# Helical minibinder variants against a PIN-family toxin

A histidine sits in a loop of the target beside an arginine and a serine, on a surface that mixes basic side chains with nonpolar patches. The target is a putative PIN-family toxin component of a toxin-antitoxin system from unclassified Candidatus Kentron. An 84-residue minibinder meets it with two helices.

Target sequence: MNIILDTNVIVSAMRSRHGASNQLLRLLGQRNWRANLSVPLLLEYEEVCKRIMPPLGISNEAIDEFLDYLCSICDHRSIFYLWRSKLPDADDDFLLELAVETGAEFIISFNKRDFPDTEKFGIQVLTPREFLQLMGDWP

Starting binder: GEETYNKLAPFGELFEELLDALDKTPLTEFEKEEIVDDHLEVIVETIQDIMKAEDAGDEELKKELFEKLAKQFDDFEKTVKANQ

Modelled complex:
Amino acid sequence: MNIILDTNVIVSAMRSRHGASNQLLRLLGQRNWRANLSVPLLLEYEEVCKRIMPPLGISNEAIDEFLDYLCSICDHRSIFYLWRSKLPDADDDFLLELAVETGAEFIISFNKRDFPDTEKFGIQVLTPREFLQLMGDWP
Amino acid sequence: GEETYNKLAPFGELFEELLDALDKTPLTEFEKEEIVDDHLEVIVETIQDIMKAEDAGDEELKKELFEKLAKQFDDFEKTVKANQ
Repeated sequence: MNIILDTNVIVSAMRSRHGASNQLLRLLGQRNWRANLSVPLLLEYEEVCKRIMPPLGISNEAIDEFLDYLCSICDHRSIFYLWRSKLPDADDDFLLELAVETGAEFIISFNKRDFPDTEKFGIQVLTPREFLQLMGDWP
Repeated sequence: GEETYNKLAPFGELFEELLDALDKTPLTEFEKEEIVDDHLEVIVETIQDIMKAEDAGDEELKKELFEKLAKQFDDFEKTVKANQ
């Protein structure tokens, strides 16, 4: 099961232990779900989190610890490195392009409107709750 | 920027207060998780939209999004208080 996690899911998971985003990330290490993580995507996670989370009470050190954890549970099978040295463009289609390149079955995001017509690429966009419900892990 | 940080910081404080208040309710852990998930979904999305509006220099949209964020926190607060 290959998935891509939108940055808003990572932000949500850091902010609260009560929620589907956090539960998804805890189960990620316990299931055969493979979150695809690339260097450009990890850089986006870091940039966004360090911009918006400190005013919300999450330190840069806590962000680093969380991203280190995320890398540890993704490194086994699902990290694809783009051998080009350029960072990806930050347009609305970046996650879809990454999902297509990695063969992901799902994009997990709260904002489905950013991903119109993904089914023609064999990709479903699900919220964290919808994904957990599909997997039988959300009551 | 610094202005956006200063506007977000009170929401961070309020979020912590609402989580603490929710933890003290008689709700089950499952009910607490559902409440947090429902409210956090829209709050995180709106914060990301604020950052996109700031990057675009769209001060009118940024103001509208902060108003939307304030309403989302009001809704969360009402839900927590209704279960106290």

All structures and binding effects here are computed estimates, presumably reasonable but never measured.

## 1. E29D

The E29D variant is predicted to leave the binder about as able to bind the target. Glu29, on binder helix 2, only grazes target His18, and the shorter aspartate makes no lasting contact, so there seems little to lose. The edit is not kept.

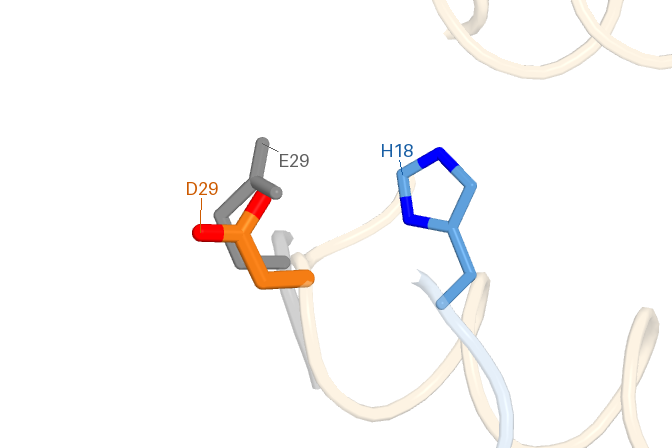
E29D near target His18, with the old side chain gray, the new one orange and the target blue. The close-ups each come from a single predicted structure, whose polar contacts are dashed; only those that persist from model to model count as bonds in the text.

## 2. D23K, E41Q and E54D

With D23K, E41Q and E54D included, the binder is expected to underperform the best design so far. Beforehand, Asp23 hydrogen-bonds to target His18, Glu41 rests against target Phe110, and Glu54 brushes target Arg51. The variant cannot be placed reliably, and no single edit can be blamed. All three are dropped.

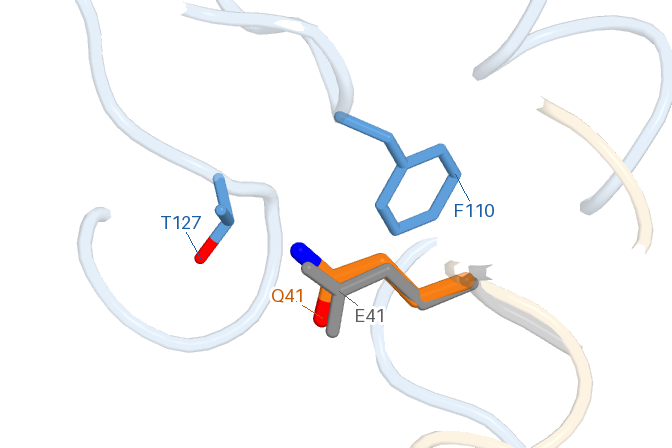
E41Q overlaid on the earlier pose, with target Phe110 and Thr127.

## 3. D38E

Once D38E is introduced, the modelled interaction weakens sharply. Asp38 on helix 2 forms a salt bridge with target Arg129. Glutamate keeps the charge, so its extra methylene may misplace the carboxylate, though the variant's position is too uncertain to tell. Asp38 stays.

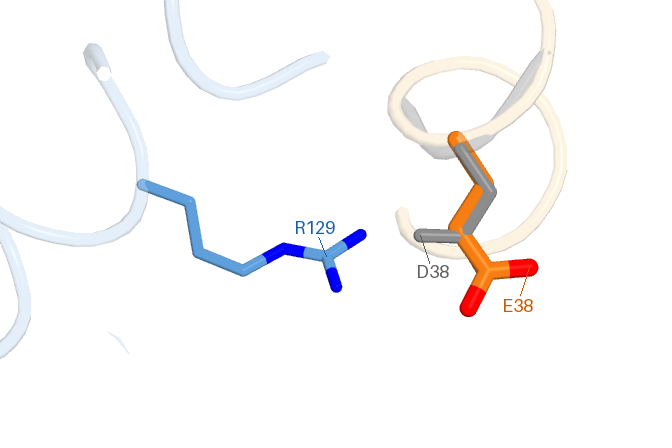
D38E overlaid on the earlier pose, with target Arg129.

## 4. F30H

In the F30H variant, the predicted interaction is strengthened. Phe30 on helix 2 lies against target Pro139, while histidine meets both Pro139 and Trp138. Binder Asp23 also gains a salt bridge to target Arg17, and Asp37 settles against target Gly19. A smaller, polar ring may fit the target's tail better. F30H is carried forward.

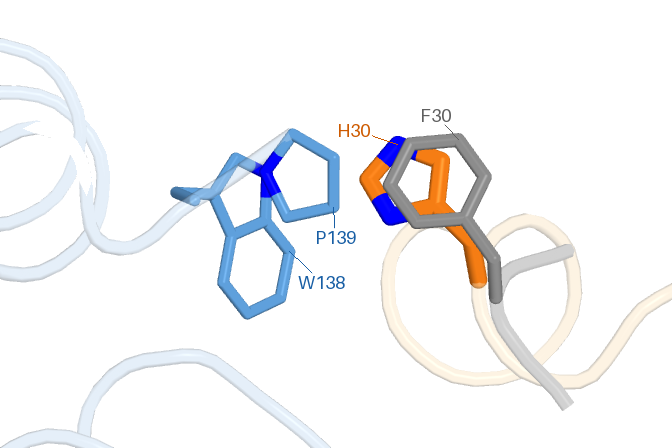
F30H with target Trp138 and Pro139.

## 5. L40S

L40S is predicted to leave the binder far less able to bind. Leu40, midway along helix 2, covers target Ser12, and the variant has no dependable binding arrangement. Serine probably removes nonpolar bulk that fills the middle of the interface. Leu40 stays.

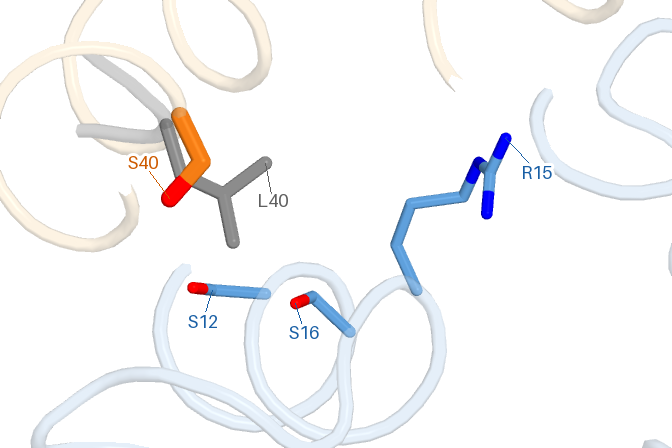
L40S overlaid on the earlier pose, with target Ser12, Arg15 and Ser16.

## 6. F15L

With F15L included, the binder is expected to track the best design so far closely. Phe15 on helix 1 touches target Arg15 and Ser16. Leucine keeps only Arg15, and binder His30 loses target Trp138, yet a smaller hydrophobic group apparently suffices. The edit is not kept.

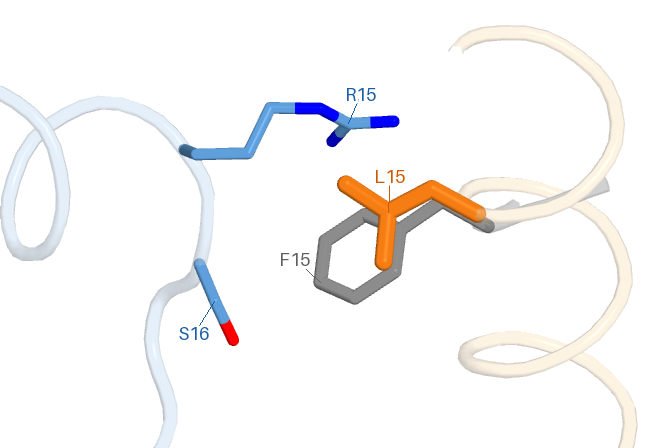
F15L with target Arg15 and Ser16.

## 7. H30M

Once H30M is introduced, the computed interaction weakens greatly. His30 sits against target Trp138 and Pro139, whereas the methionine variant cannot be positioned with confidence. A flat ring, which histidine and phenylalanine share, may suit these cyclic side chains better than a flexible chain. His30 stays.

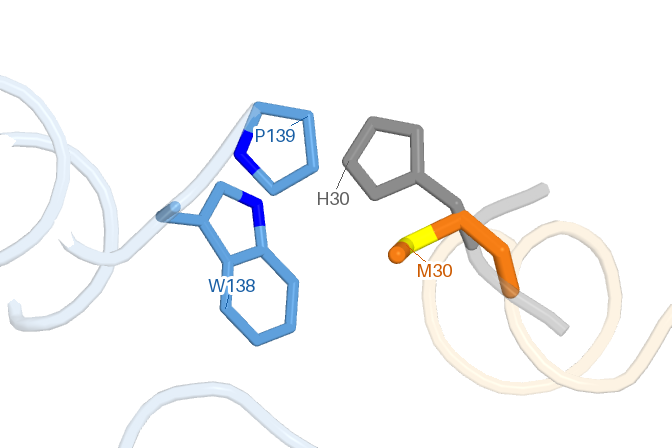
H30M with target Trp138 and Pro139.

## 8. E33D

In the E33D variant, the modelled interaction is strengthened. Aspartate keeps this helix 2 position against target His18 and Trp138, and adds hydrogen bonds to His18 and the target's Gly19 backbone. The shorter chain seems to hold its carboxylate at a better distance from the loop. Binder Lys32 also reaches His18, while Phe15 loses target Ser16 and Asp23 its bridge to target Arg17. E33D is carried forward.

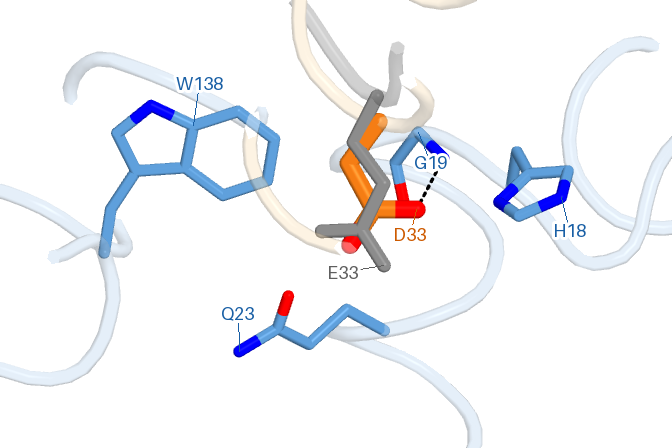
E33D with target His18, Gly19, Gln23 and Trp138.

## 9. D55T

D55T is predicted to leave the binder much less able to bind. Asp55, late in helix 2, pairs with target Arg51. Neutral threonine cannot form that salt bridge, which may be why no trustworthy complex emerges. Asp55 stays.

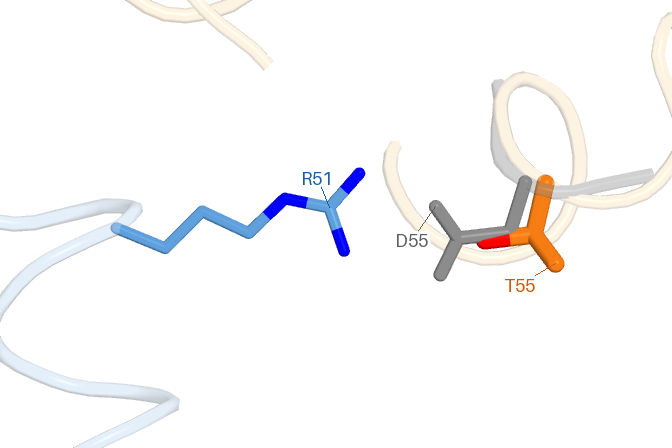
D55T overlaid on the earlier pose, with target Arg51.

## 10. K52N

With K52N included, the binder is expected to fall far behind the best design so far. Lys52 on helix 2 has no consistent target partner in that design, and the variant's placement is uncertain, so the contacts do not explain the loss. Lys52 stays.

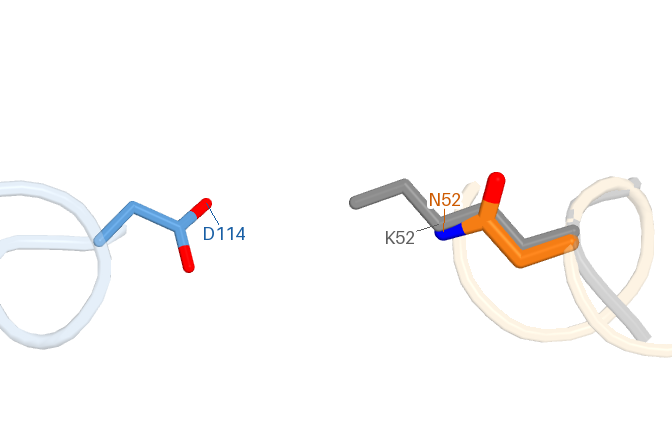
K52N overlaid on the earlier pose, with target Asp114.

## 11. A9K, E41S and E45L

Once A9K, E41S and E45L are introduced, the predicted interaction strengthens greatly. Binder position 9 still only skims target Pro55, and position 41 still rests on target Phe110. On helix 2, Glu45 hardly reaches target Asn111, whereas Leu45 nestles against target Asn8, Phe110 and Asn111. Replacing two acids near an aromatic ring and adding nonpolar surface plausibly helps, but no edit is tested alone. All three are carried forward.

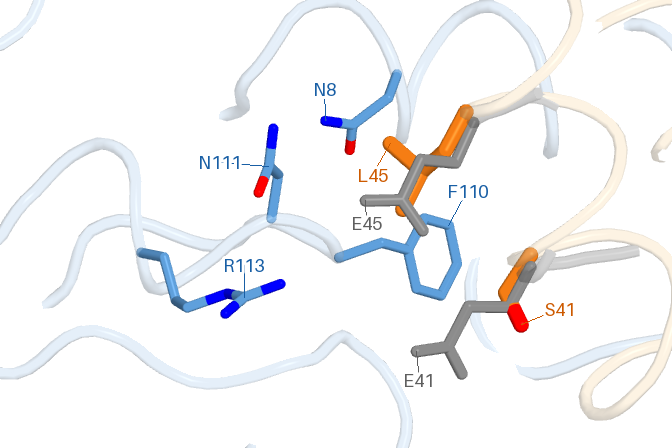
E45L and E41S with target Asn8, Phe110, Asn111 and Arg113.

## 12. E29L

In the E29L variant, the computed interaction is roughly preserved. Leucine, like glutamate, just brushes target His18, and a new contact between binder Gln48 and target Val48 brings no evident benefit. Position 29 again looks peripheral. The edit is not kept.

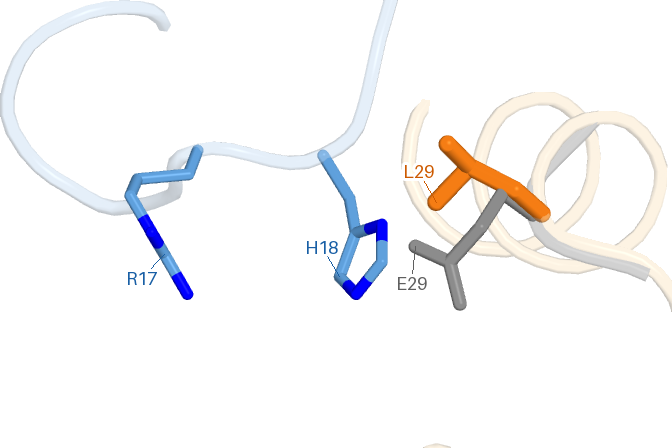
E29L with target Arg17 and His18.

## 13. F15Y

F15Y is predicted to leave the binder far less able to bind. Either ring lies against target Arg15. Binder Gly12 gains a backbone hydrogen bond to that arginine, while Ile47 loses target Leu56. The added hydroxyl may be hard to accommodate, but these small shifts hardly explain so large a drop. Phe15 stays.

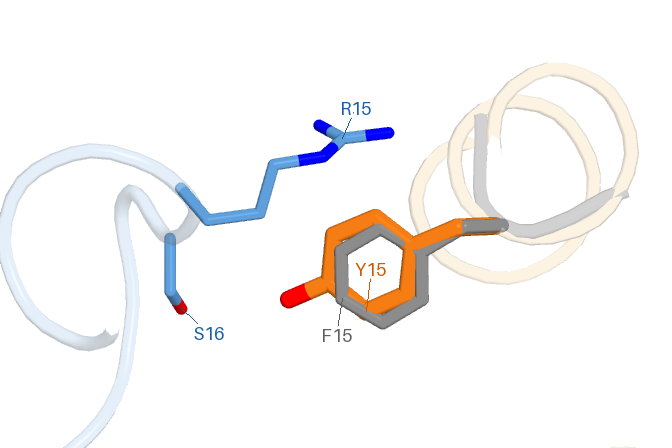
F15Y with target Arg15 and Ser16.

## 14. K24R

With K24R included, the binder is expected to keep pace with the best design so far. Neither side chain at this helix 1 position steadily engages the target, and the charge is unchanged. The edit is not kept.

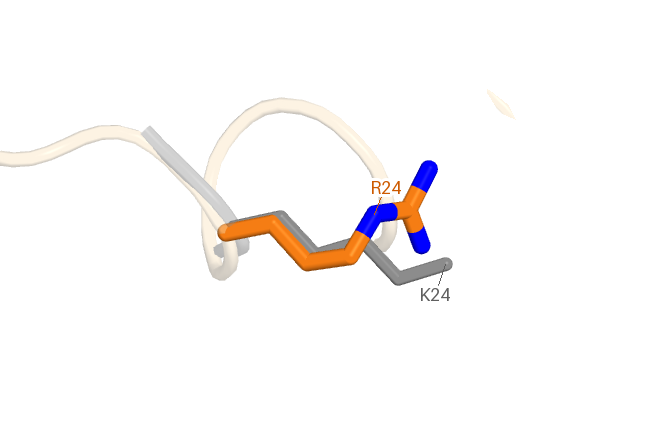
K24R, with no target residue near enough to draw.

## 15. Q48M

Once Q48M is introduced, the modelled interaction persists essentially unaltered. Gln48 on helix 2 touches target Asn8, and methionine adds target Thr7. These polar neighbors may offer a hydrophobic chain little reward. Gln48 stays.

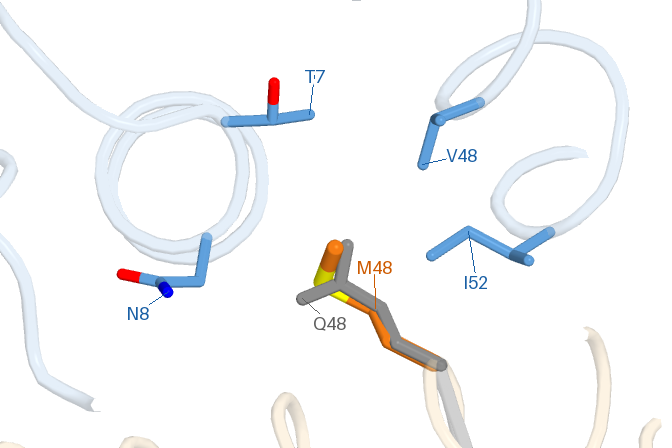
Q48M with target Thr7, Asn8, Val48 and Ile52.

## 16. L19E

In the L19E variant, the predicted interaction is strengthened. Leu19 on helix 1 makes only glancing contact with target Arg15 and Ser16. Glutamate hydrogen-bonds to Ser16 and leans on target His18, although binder Glu16 loses its salt bridge to Arg15. An acid seems better matched to this polar, basic loop. L19E is carried forward.

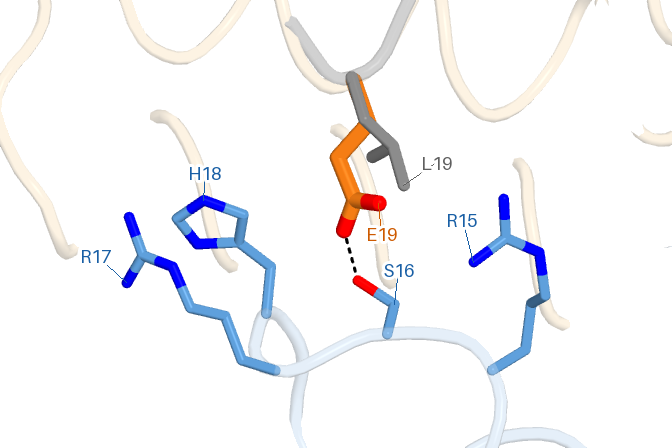
L19E with target Arg15, Ser16, Arg17 and His18.

## 17. F15Q

F15Q is predicted to leave the binder less able to bind. Glutamine trades packing against target Arg15 and Ser16 for hydrogen bonds to Arg15's side chain and backbone. Binder Glu16 and Glu19 gain loop contacts, but Asp37 loses target Gly19 and Ile47 loses target Leu56. With leucine tolerated and tyrosine disfavored, position 15 appears to prefer a wholly nonpolar group. Phe15 stays.

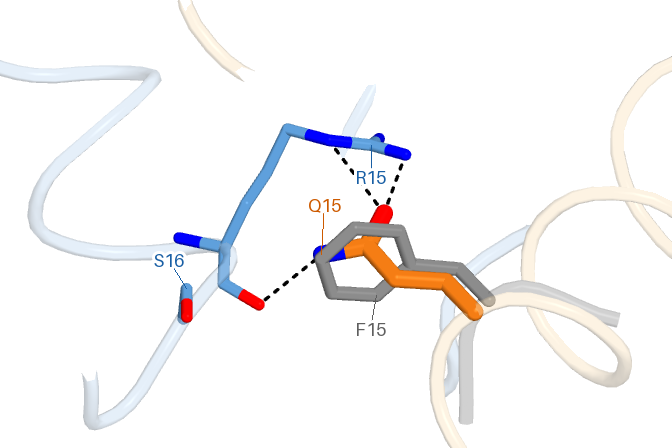
F15Q with target Arg15 and Ser16.

## 18. D38E, I47A and M51R

With D38E, I47A and M51R included, the binder is expected to trail the best design so far. Glu38 loses the bridge to target Arg129, and Ala47 gives up target Leu56 and scarcely reaches target Ile52. The binder's new Arg51 keeps methionine's packing and pairs with target Glu47, but brings positive charge close to the target's own Arg51. Any of these could contribute, though D38E alone is already unfavorable in design 3. None is kept.

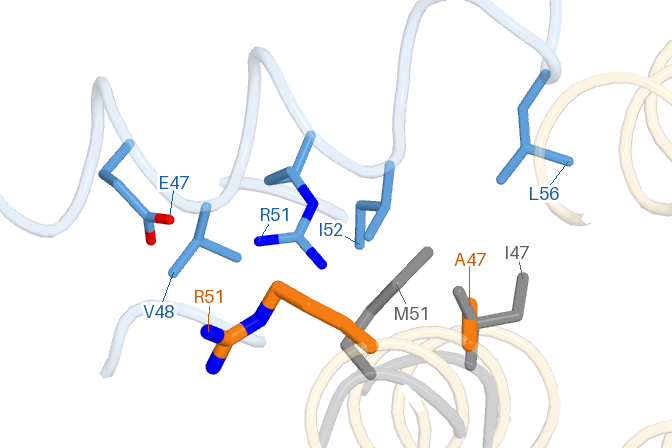
M51R and I47A with target Glu47, Val48, Arg51, Ile52 and Leu56.

## What the predictions favor

Design 16 is the overall best, with predicted binding far better than the start. It carries A9K, L19E, F30H, E33D, E41S and E45L.

Final binder: GEETYNKLKPFGELFEELEDALDKTPLTEHEKDEIVDDHLSVIVLTIQDIMKAEDAGDEELKKELFEKLAKQFDDFEKTVKANQ

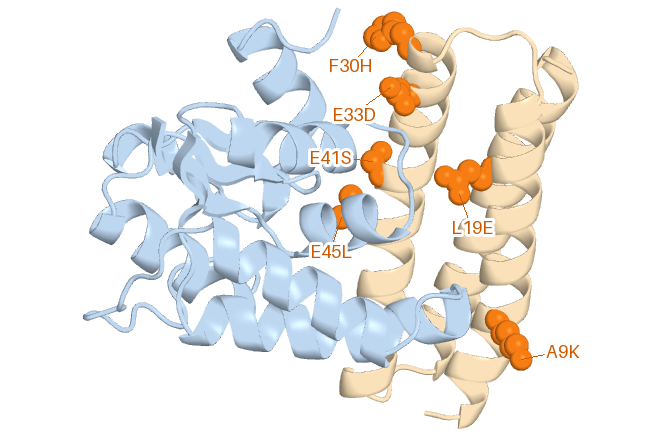
The final complex, with the target pale blue, the binder pale orange and side chains that differ from the start as orange spheres.

Around the target's His18 loop, the predictions favor carboxylates that accept hydrogen bonds: binder Glu19, Asp23 and the short Asp33. Acids also meet the outlying arginines, with Asp37 and Asp38 at target Arg129, and Glu54 and Asp55 at target Arg51. Binder Lys52 pairs with target Asp89 in the final model, a possible clue to its sensitivity.

For packing, they favor histidine at binder position 30 against target Trp138 and Pro139, phenylalanine or leucine at 15, and leucine at 40. Binder Leu45 near target Phe110, and Ile47 and Met51 near target Ile52, extend the nonpolar surface, though their support comes from combined edits. Positions 24, 29 and 48 tolerate the replacements tried.

The predictions argue against lengthening binder Asp38, neutralizing Asp55 or Lys52, shrinking Leu40 to serine, replacing the ring at 30 with methionine, or adding a polar group at 15.